Target, the serine-protein kinase RsbW from unclassified Chloroflexota: MIEIAFTEMNVAGPYLFPAKCASLEPISELVEQAARLAGLDDQATGAIQLAVEEACDNIIEHAYGPDIEGDIECTFEIVAEGLVVTLHDHGRSFDPRRVSPPDLTSALEQRDVGGLGLHFIRQLTDDFRFAFDPLEGNSLRLLKRRSQNGSLDLQGLELPRSCLT

Starting binder, an 81-residue minibinder: EEKEKEKKIVIFLKLMLKRVKYRMKKRKEQAGGDEEDKEDLEKHMKRKLKLVANYAIKEAKENGNDHSDEIEEILKKVMKQ

This is the structural model for those sequences.
């Protein structure tokens, strides 16, 4: 098991994995460690794990495909609102925004398309950004926020007057 | 409003499970006759199906309704296929 360690800049990684299905379990374990260190609750931890799994499956299937070997680079950053996970590869350009929108009305049970991954990532995360650079490859940055109800409940909190000038 | 959120969780679960199986079928076809690759893909599929189901169970419980039995039954049906 790889033990995640953040630097003094609250950044861990990059961690490199072969872009193969066998890497998905170690990646998911690393995401869980990062999420817990960033203070995410169990639900948010599960959500970001699923989002990263979908993103890694996209890299394996589309950026490299069956004929090209390559790596998935994972970087973790603890930010004020939670955890940022960045997935990077040097494969072919794959822009998930260019996939046709799903039919959300009558085709749910009958039509699945490979394009549903972006919609699941959007539902599981609080923000994401995709970028492609011809020299640096694909980058997907995922944000998952801490629950505000679990650790910090500022409703009804009154600051002592000594904190005011 | 709680009924709408519960329907969305079940729909999300069904779509995610169906997508996991769809993607796995494609990858098995691409693997051809390599039995070791197919075993790795099957292990990955089962792990991801459980992860999706566990997420849906937790999400349903946070909305005040325990759909664990329904979600587990859906997972069992998908795993048998």
């Amino acid at each position: 098991m790889i033990e995640i360690a953040f630097t003094e800049m609250n950044v861990a990684g990059p961690y490199l994995f072969p872009a193969k299905c066998a890497s998905l379990e170690p990646i998911s374990e690393l995401v869980e460690q990062a999420a817990r260190l960033a203070g995410l609750d169990d639900q948010a931890t599960g959500a970001i794990q699923l989002a990263v799994e979908e993103a890694c499956d996209n890299i394996i299937e589309h950026a490299y495909g069956p004929d090209i070997e390559g790596d998935i680079e994972c970087t973790f950053e603890i930010v004020a609102e939670g955890l940022v996970v960045t997935l990077h590869d040097h494969g072919r350009s794959f822009d998930p925004r260019r996939v046709s929108p799903p039919d959300l009305t009558s085709a749910l049970e009958q039509r699945d398309v490979g394009g549903l991954g972006l919609h699941f990532i959007r539902q599981l995360t609080d923000d994401f950004r995709f970028a492609f650079d011809p020299l640096e490859g694909n980058s997907l940055r995922l944000l998952k926020r801490r629950s505000q109800n679990g650790s910090l409940d500022l409703q009804g909190l009154e600051l002592p007057r000594s904190c005011l000038t | 409003e709680e009924k709408e959120k519960e329907k969305k969780i079940v729909i999300f679960l069904k779509l995610m499970l169906k997508r996991v199986k769809y993607r796995m079928k494609k990858r098995k076809e691409q693997a051809g006759g390599d039995e070791e690759d197919k075993e790795d893909l099957e292990k990955h599929m089962k792990r991801k199906l459980k992860l999706v189901a566990n997420y849906a169970i937790k999400e349903a419980k946070e909305n005040g309704n325990d759909h664990s039995d329904e979600i587990e039954e859906i997972l069992k049906k998908v795993m048998k296929q």

The binder lays its first two helices across a site with a hydrophobic patch (target Leu50, Phe120 and Leu124) beside an acidic strip (target Glu53, Glu54, Asp57 and Glu61). All structures and binding changes here are computed, and none has been checked by measurement.

Each candidate makes substitutions in the best design so far, and these carry forward only if predicted binding improves. Residues are the binder's unless marked as the target's.

## Candidate 1

Is Leu15Glu with Arg23Tyr, Arg47Ala and Glu62Tyr a gain, a loss or neutral for binding?

Prediction: A large loss.

No reliable pose emerges. In the starting design, Leu15 rests on target Leu108 and Phe120, Arg23 pairs with target Glu54, Asp57 and Glu61, and Arg47 with target Glu53. Removing both cations while putting a charge against hydrophobic residues probably costs too much.

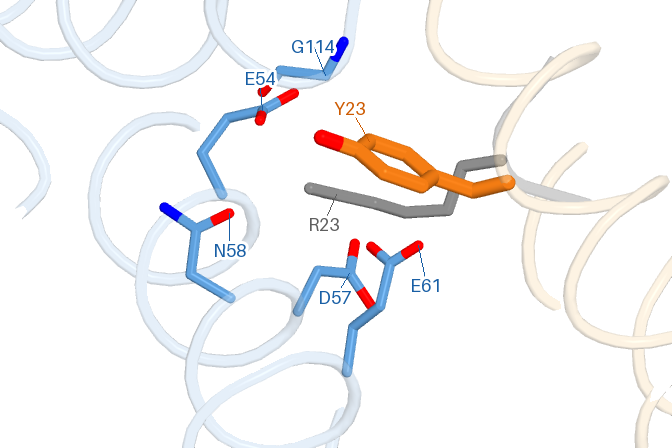
Arg23Tyr overlaid on the earlier pose near target Glu54, Asp57 and Glu61, with the old side chain gray, the new one orange and target residues blue. Here and below, any dashes link polar atoms that lie close in one sampled model; only those that persist from model to model count as bonds in the text.

## Candidate 2

Is the binder worse after Lys5Thr, Lys26Arg and Glu62Lys?

Prediction: No, it binds about the same.

Position 5 makes no lasting contact either way, and Arg26 preserves the salt bridge to target Glu61. Lys62 removes a like charge near target Asp41 without pairing with it, while Glu59 loses a backbone hydrogen bond to target Gln43.

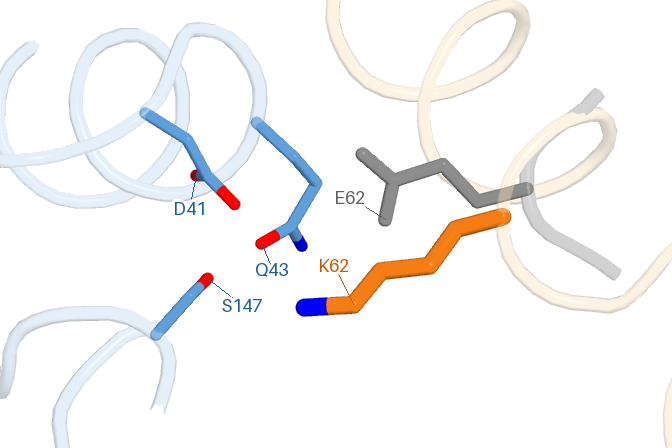
Glu62Lys beside target Asp41, Gln43 and Ser147.

## Candidate 3

Is the His44Arg, Arg47His, Glu59Tyr variant worse than the best design so far?

Prediction: Yes, far worse.

The model cannot place it confidently. All three original side chains touch the target: His44 at Cys21 and Leu24, Arg47 at Glu25 and Glu53, and Glu59 at Gln43. Any of these second-helix substitutions could be responsible.

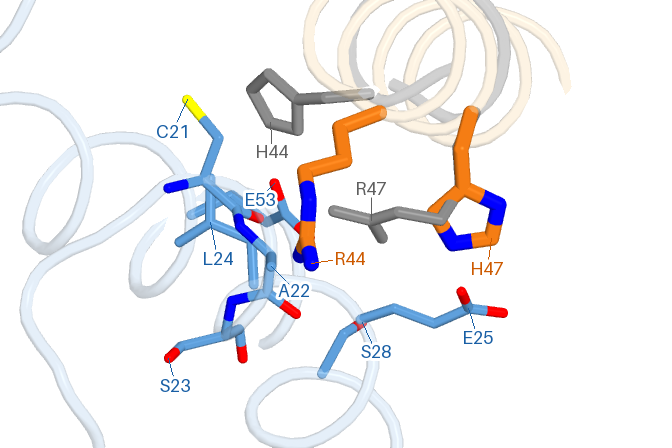
His44Arg and Arg47His overlaid on the earlier pose near target Cys21, Leu24, Glu25 and Glu53.

## Candidate 4

If we introduce Leu15Val, Arg23Gln, His44Tyr and Lys48Arg, does binding go down?

Prediction: Yes, it drops sharply.

The pose is again uncertain. Neutral glutamine cannot reproduce Arg23's salt bridges, and valine may fall short of target Phe120. Arg48 keeps the charge that Lys48 offers target Glu54 and Asp57, but changes its shape.

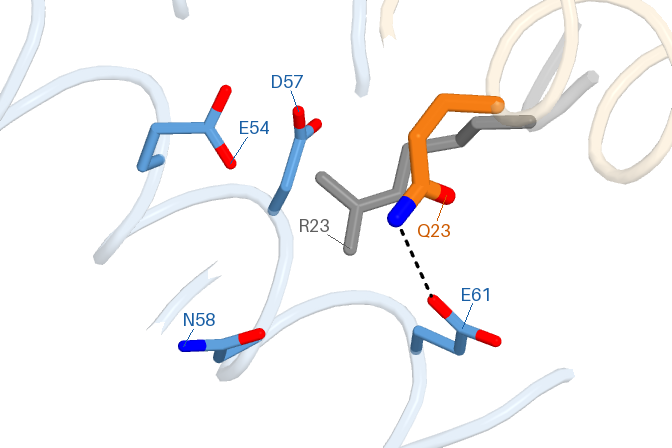
Arg23Gln beside target Glu54, Asp57, Asn58 and Glu61.

## Candidate 5

What would you expect from Arg19Ser, Asp40Glu and Glu59Leu?

Prediction: Probably stronger binding, so all three carry forward.

Ser19 keeps contact with target Phe120 but gives up arginine's salt bridge to target Glu54 and its backbone hydrogen bonds. Glu40 reaches target Ala22. Leu59 trades hydrogen bonds with target Gln43 for packing on that residue and target Leu152, and His44 gains a hydrogen bond to target Asp57. The new contacts seem to outweigh the lost ones.

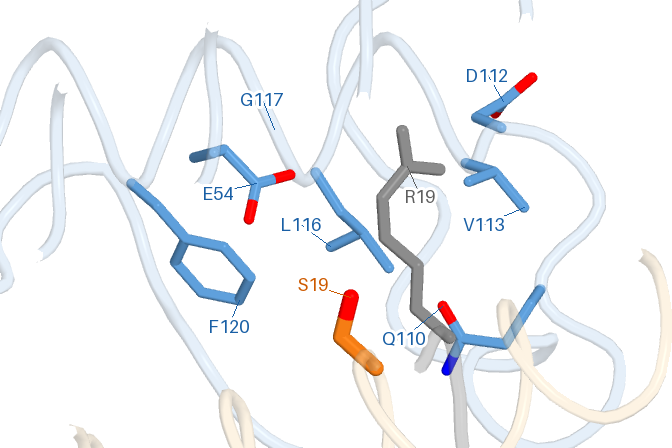
Arg19Ser near target Glu54, Val113, Leu116 and Phe120.

## Candidate 6

Would you label Phe12Tyr, Tyr22Phe, Arg47His and Lys48Met a gain, a loss or neutral?

Prediction: A large loss.

No dependable pose is found. Phe12 sits among target Phe120, Leu124, Leu152 and Leu154, where a hydroxyl may be unwelcome. Replacing Arg47 and Lys48 also strips charge from the face meeting the acidic strip.

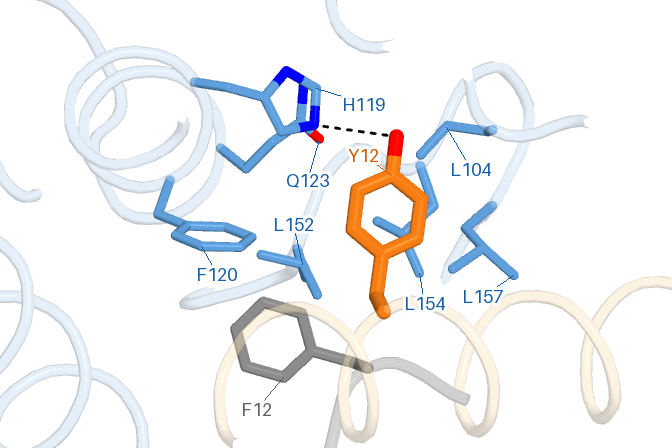
Phe12Tyr among target Phe120, Gln123, Leu152 and Leu154.

## Candidate 7

Do Phe12Val, Arg27Ile and Arg47Glu make a worse binder?

Prediction: Yes, it binds much worse.

With no trustworthy pose, we can only reason from the old contacts. Valine would underfill Phe12's pocket, isoleucine cannot make Arg27's salt bridges to target Asp57 and Glu61, and Glu47 would face a like charge in target Glu53.

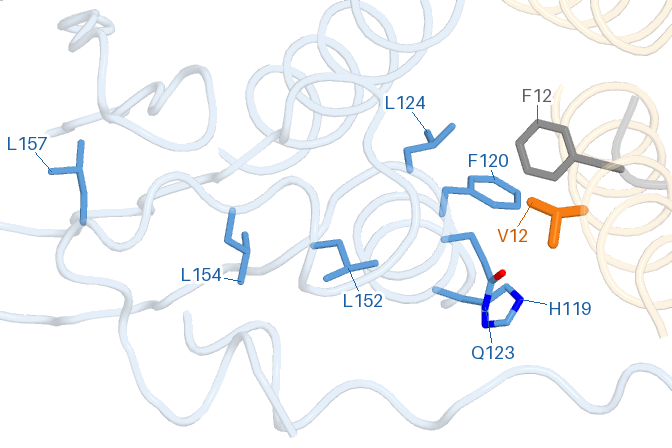
Phe12Val near target Phe120, Leu124, Leu152 and Leu154.

## Candidate 8

Is the Lys8Phe, Phe12Tyr, Leu15Gln variant worse at binding?

Prediction: Yes, far worse.

Phe8 exchanges target Leu154 for target Leu157 and Leu159. Tyr12 keeps target Phe120 but loses the neighboring leucines, while Gln15 leaves that ring for target Leu104. The first helix's hydrophobic fit appears to loosen, and Arg27 also loses its salt bridge to target Glu61.

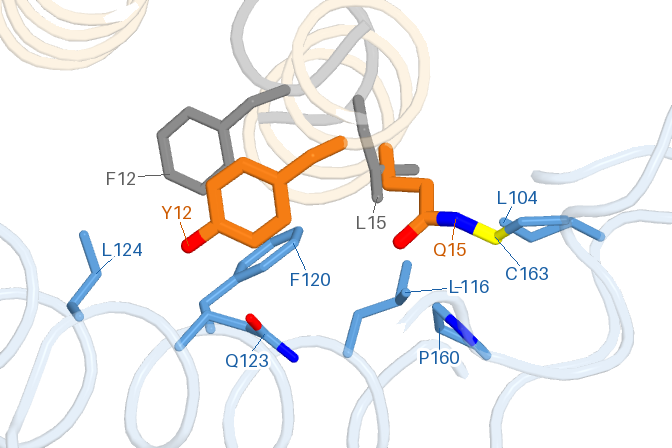
Leu15Gln and Phe12Tyr near target Leu104, Phe120 and Gln123.

## Candidate 9

Does binding fall if we introduce Lys18Phe, Lys48Thr, Leu51Val and Leu59Ile?

Prediction: Yes, steeply.

The binder cannot be positioned reliably. Threonine lacks the charge and reach behind Lys48's salt bridges to target Glu54 and Asp57. Beta-branched residues at 51 and 59 may also suit the helix less well, and pack differently against target Leu50 and Leu152.

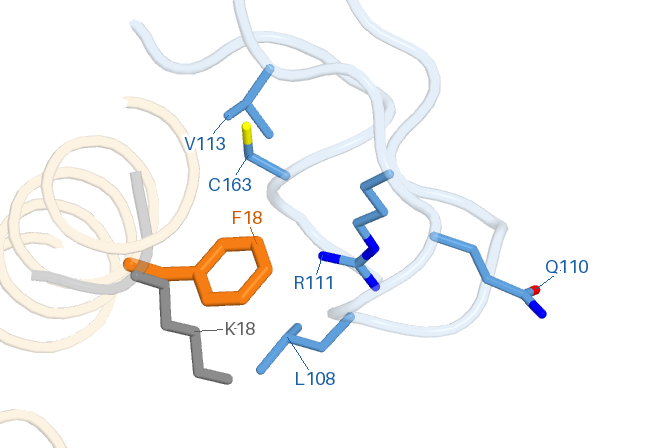
Lys18Phe near target Leu108, Arg111 and Val113.

## Candidate 10

What should we expect after Asp37Lys, Tyr55Phe, Lys58Ala and Glu72Asp?

Prediction: Likely stronger binding, and all four are kept.

Phe55 holds tyrosine's contacts with target Gly46, Ala47, Leu50 and Leu124, exchanging target Gln43 for Leu152. Ala58 fits against target Asp42 and Gln43, and removes a like charge near target Arg36. Positions 37 and 72 make no persistent contact. Closer packing and less repulsion are plausible, but no substitution is isolated.

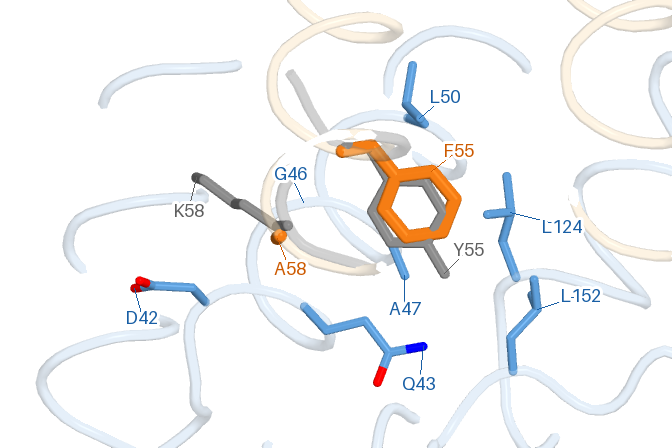
Tyr55Phe and Lys58Ala beside target Asp42, Gln43, Leu50 and Leu124.

## Candidate 11

Gain, loss or neutral: where do Lys8Glu, Tyr22Gln, Arg47Tyr and Glu62Lys fall?

Prediction: Neutral.

Lys62 now forms a salt bridge with target Asp41. Tyr47 gives up the bridge to target Glu53 but hydrogen-bonds to target Ser28. Gln22 keeps target Val113 while losing tyrosine's hydrogen bond to target Asp112, and position 8 moves from target Leu157 to Leu154. These trades may cancel.

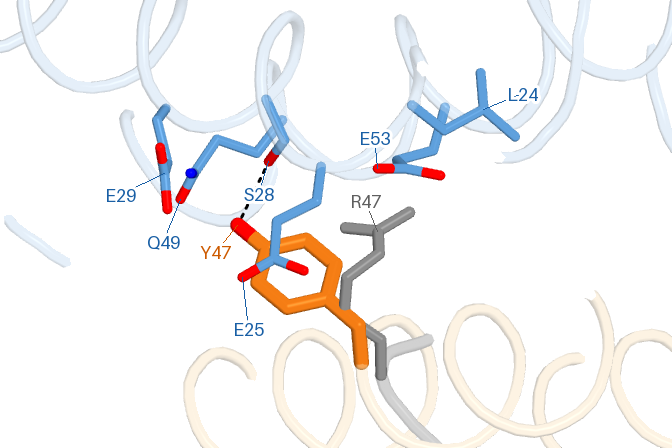
Arg47Tyr near target Glu25, Ser28 and Glu53.

## Candidate 12

Is the binder worse after Ile11Tyr, Phe12Ala and Ser19Gly?

Prediction: Yes, it binds far worse.

Tyr11 leaves target Leu108 and Leu159 to hydrogen-bond with target Arg111. Ala12 retains only target Phe120, and Gly19 loses that ring, merely grazing target Val113. Lost hydrophobic packing is the likely cost, and glycine may weaken the helix too.

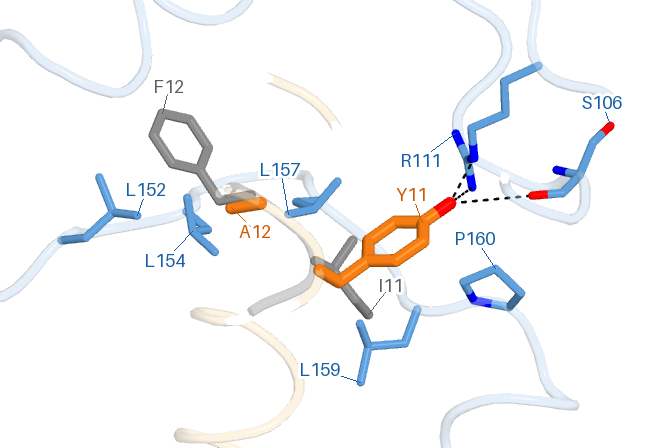
Ile11Tyr and Phe12Ala near target Arg111, Leu152 and Leu159.

## Candidate 13

Is the Tyr22Gln, Val52Ile, Glu62Lys, Asp69Pro variant worse than the best design so far?

Prediction: No, it is better, and all four carry forward.

Ile52 packs against target Leu50, which valine hardly reaches. Lys62 turns repulsion from target Asp41 into a salt bridge, Gln22 stays on target Val113, and Pro69 makes no stable contact from the third helix. Gln22 and Lys62 also appear in neutral candidate 11, so the extra packing at 52 is an attractive, though untested, explanation.

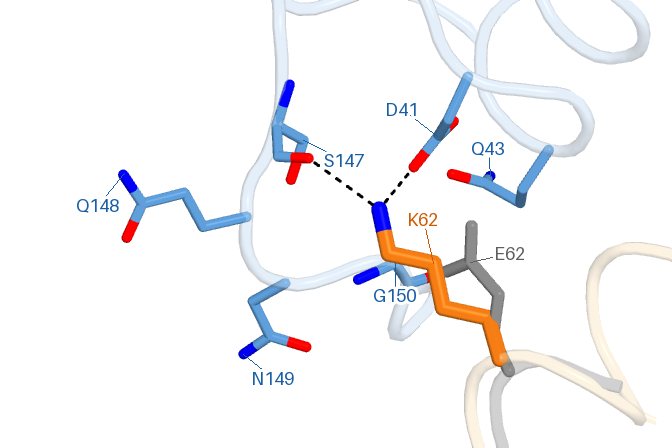
Glu62Lys beside target Asp41, Asn149 and Gly150.

## Candidate 14

If we introduce Leu15Ile, Arg23Glu, His44Gln and Arg47Met, does binding go down?

Prediction: Yes, it drops.

Ile15 still touches target Phe120, and Gln44 preserves the hydrogen bond to target Asp57. Met47 keeps its packing but loses the salt bridge to target Glu53. Glu23 loses all of arginine's contacts with the acidic strip, making that charge reversal the leading suspect.

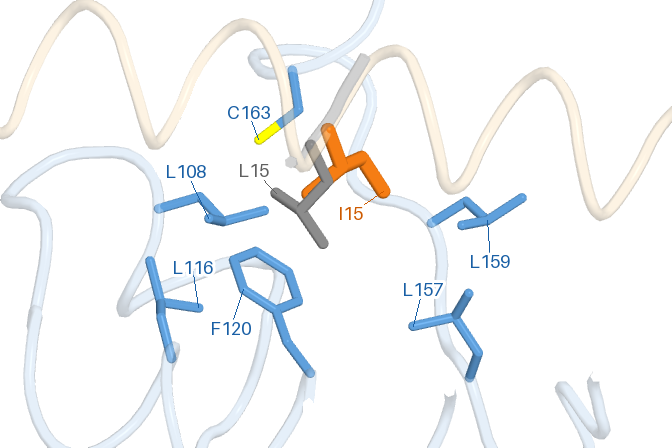
Leu15Ile near target Leu108, Leu116 and Phe120.

## Candidate 15

What would you expect from Met16Leu, Gln22Leu, Arg47Tyr and Phe55Tyr?

Prediction: Roughly unchanged binding.

Leu16 keeps target Phe120 but loses target Leu50, Leu22 stays on target Val113, and Tyr47 again trades its salt bridge for a hydrogen bond to target Ser28. Tyr55 matches phenylalanine's contacts, suggesting that either ring fits and that removing the hydroxyl need not explain candidate 10.

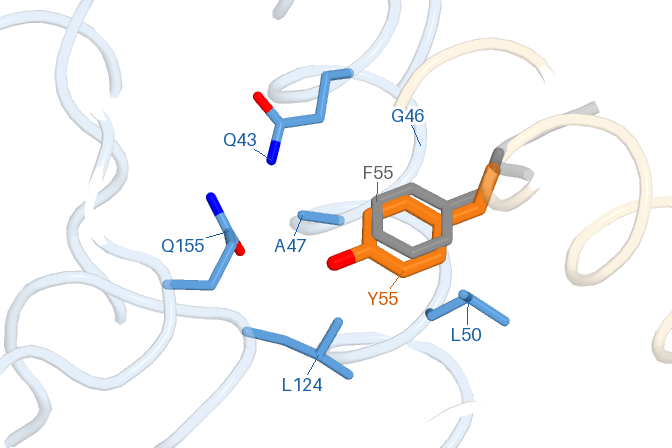
Phe55Tyr beside target Gly46, Ala47, Leu50 and Leu124.

## Candidate 16

How would you label Lys8Trp, Phe12Tyr, Leu51Tyr and Lys62Tyr: gain, loss or neutral?

Prediction: A large loss.

The pose shifts. Trp8 finds new packing around target Leu159, and the tyrosines make hydrogen bonds: Tyr12 to target Gln123, Tyr51 to target Ser28, and Tyr62 to the backbone of target Gly150 and Ser151. Yet position 12 leaves target Phe120 and Leu124, and the bridge to target Asp41 disappears. The new contacts apparently cannot replace the original fit.

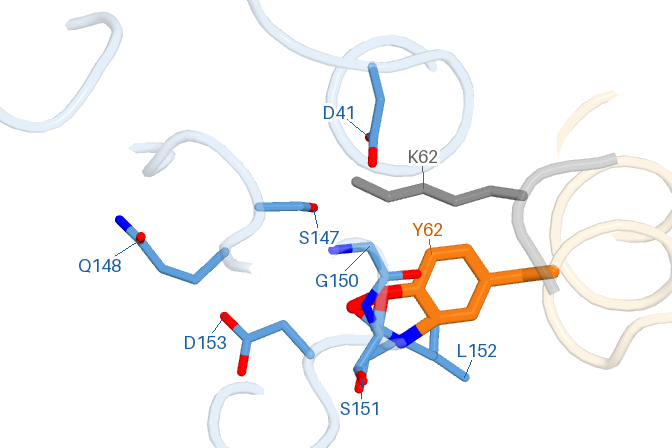
Lys62Tyr near target Asp41, Gly150 and Ser151.

## What this target wants

The best design overall is candidate 13, predicted to bind far better than the start, with a confidently modelled interface: EEKEKEKKIVIFLKLMLKSVKQRMKKRKEQAGGDEEKKEELEKHMKRKLKLIANFAIALAKKNGNDHSPEIDEILKKVMKQ

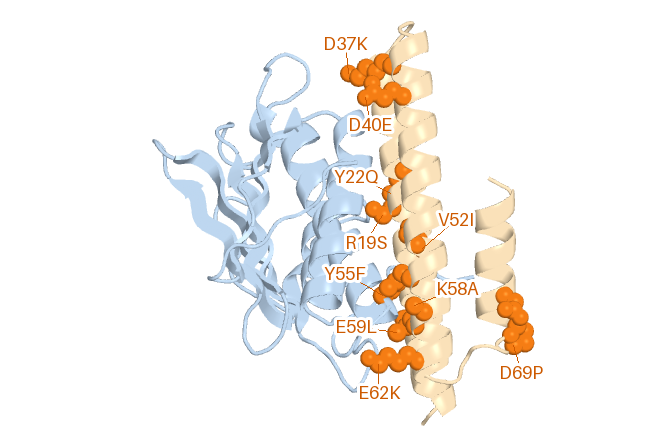
The final complex, with the target pale blue, the binder pale orange and side chains that differ from the start as orange spheres.

The predictions favor hydrophobic side chains over the target's Phe120, Leu124 and Leu50: phenylalanine at 12, leucine at 15, methionine or leucine at 16, and an aromatic ring at 55, supported by Leu51, Ile52 and Leu59. They also favor positive charge along the acidic strip, from Arg23, Arg27 and Lys48, with His44 hydrogen-bonding nearby. Small residues at 19 and 58 and lysine opposite target Asp41 belong to improved combinations, while position 22 accepts varied side chains and position 47 tolerates tyrosine.

The predictions argue against shrinking Phe12 or adding a hydroxyl to it, making position 15 polar, and removing charge at 23 or 48. Every candidate that alters one of these four positions fares worse, though always alongside other substitutions, so their individual importance remains an inference.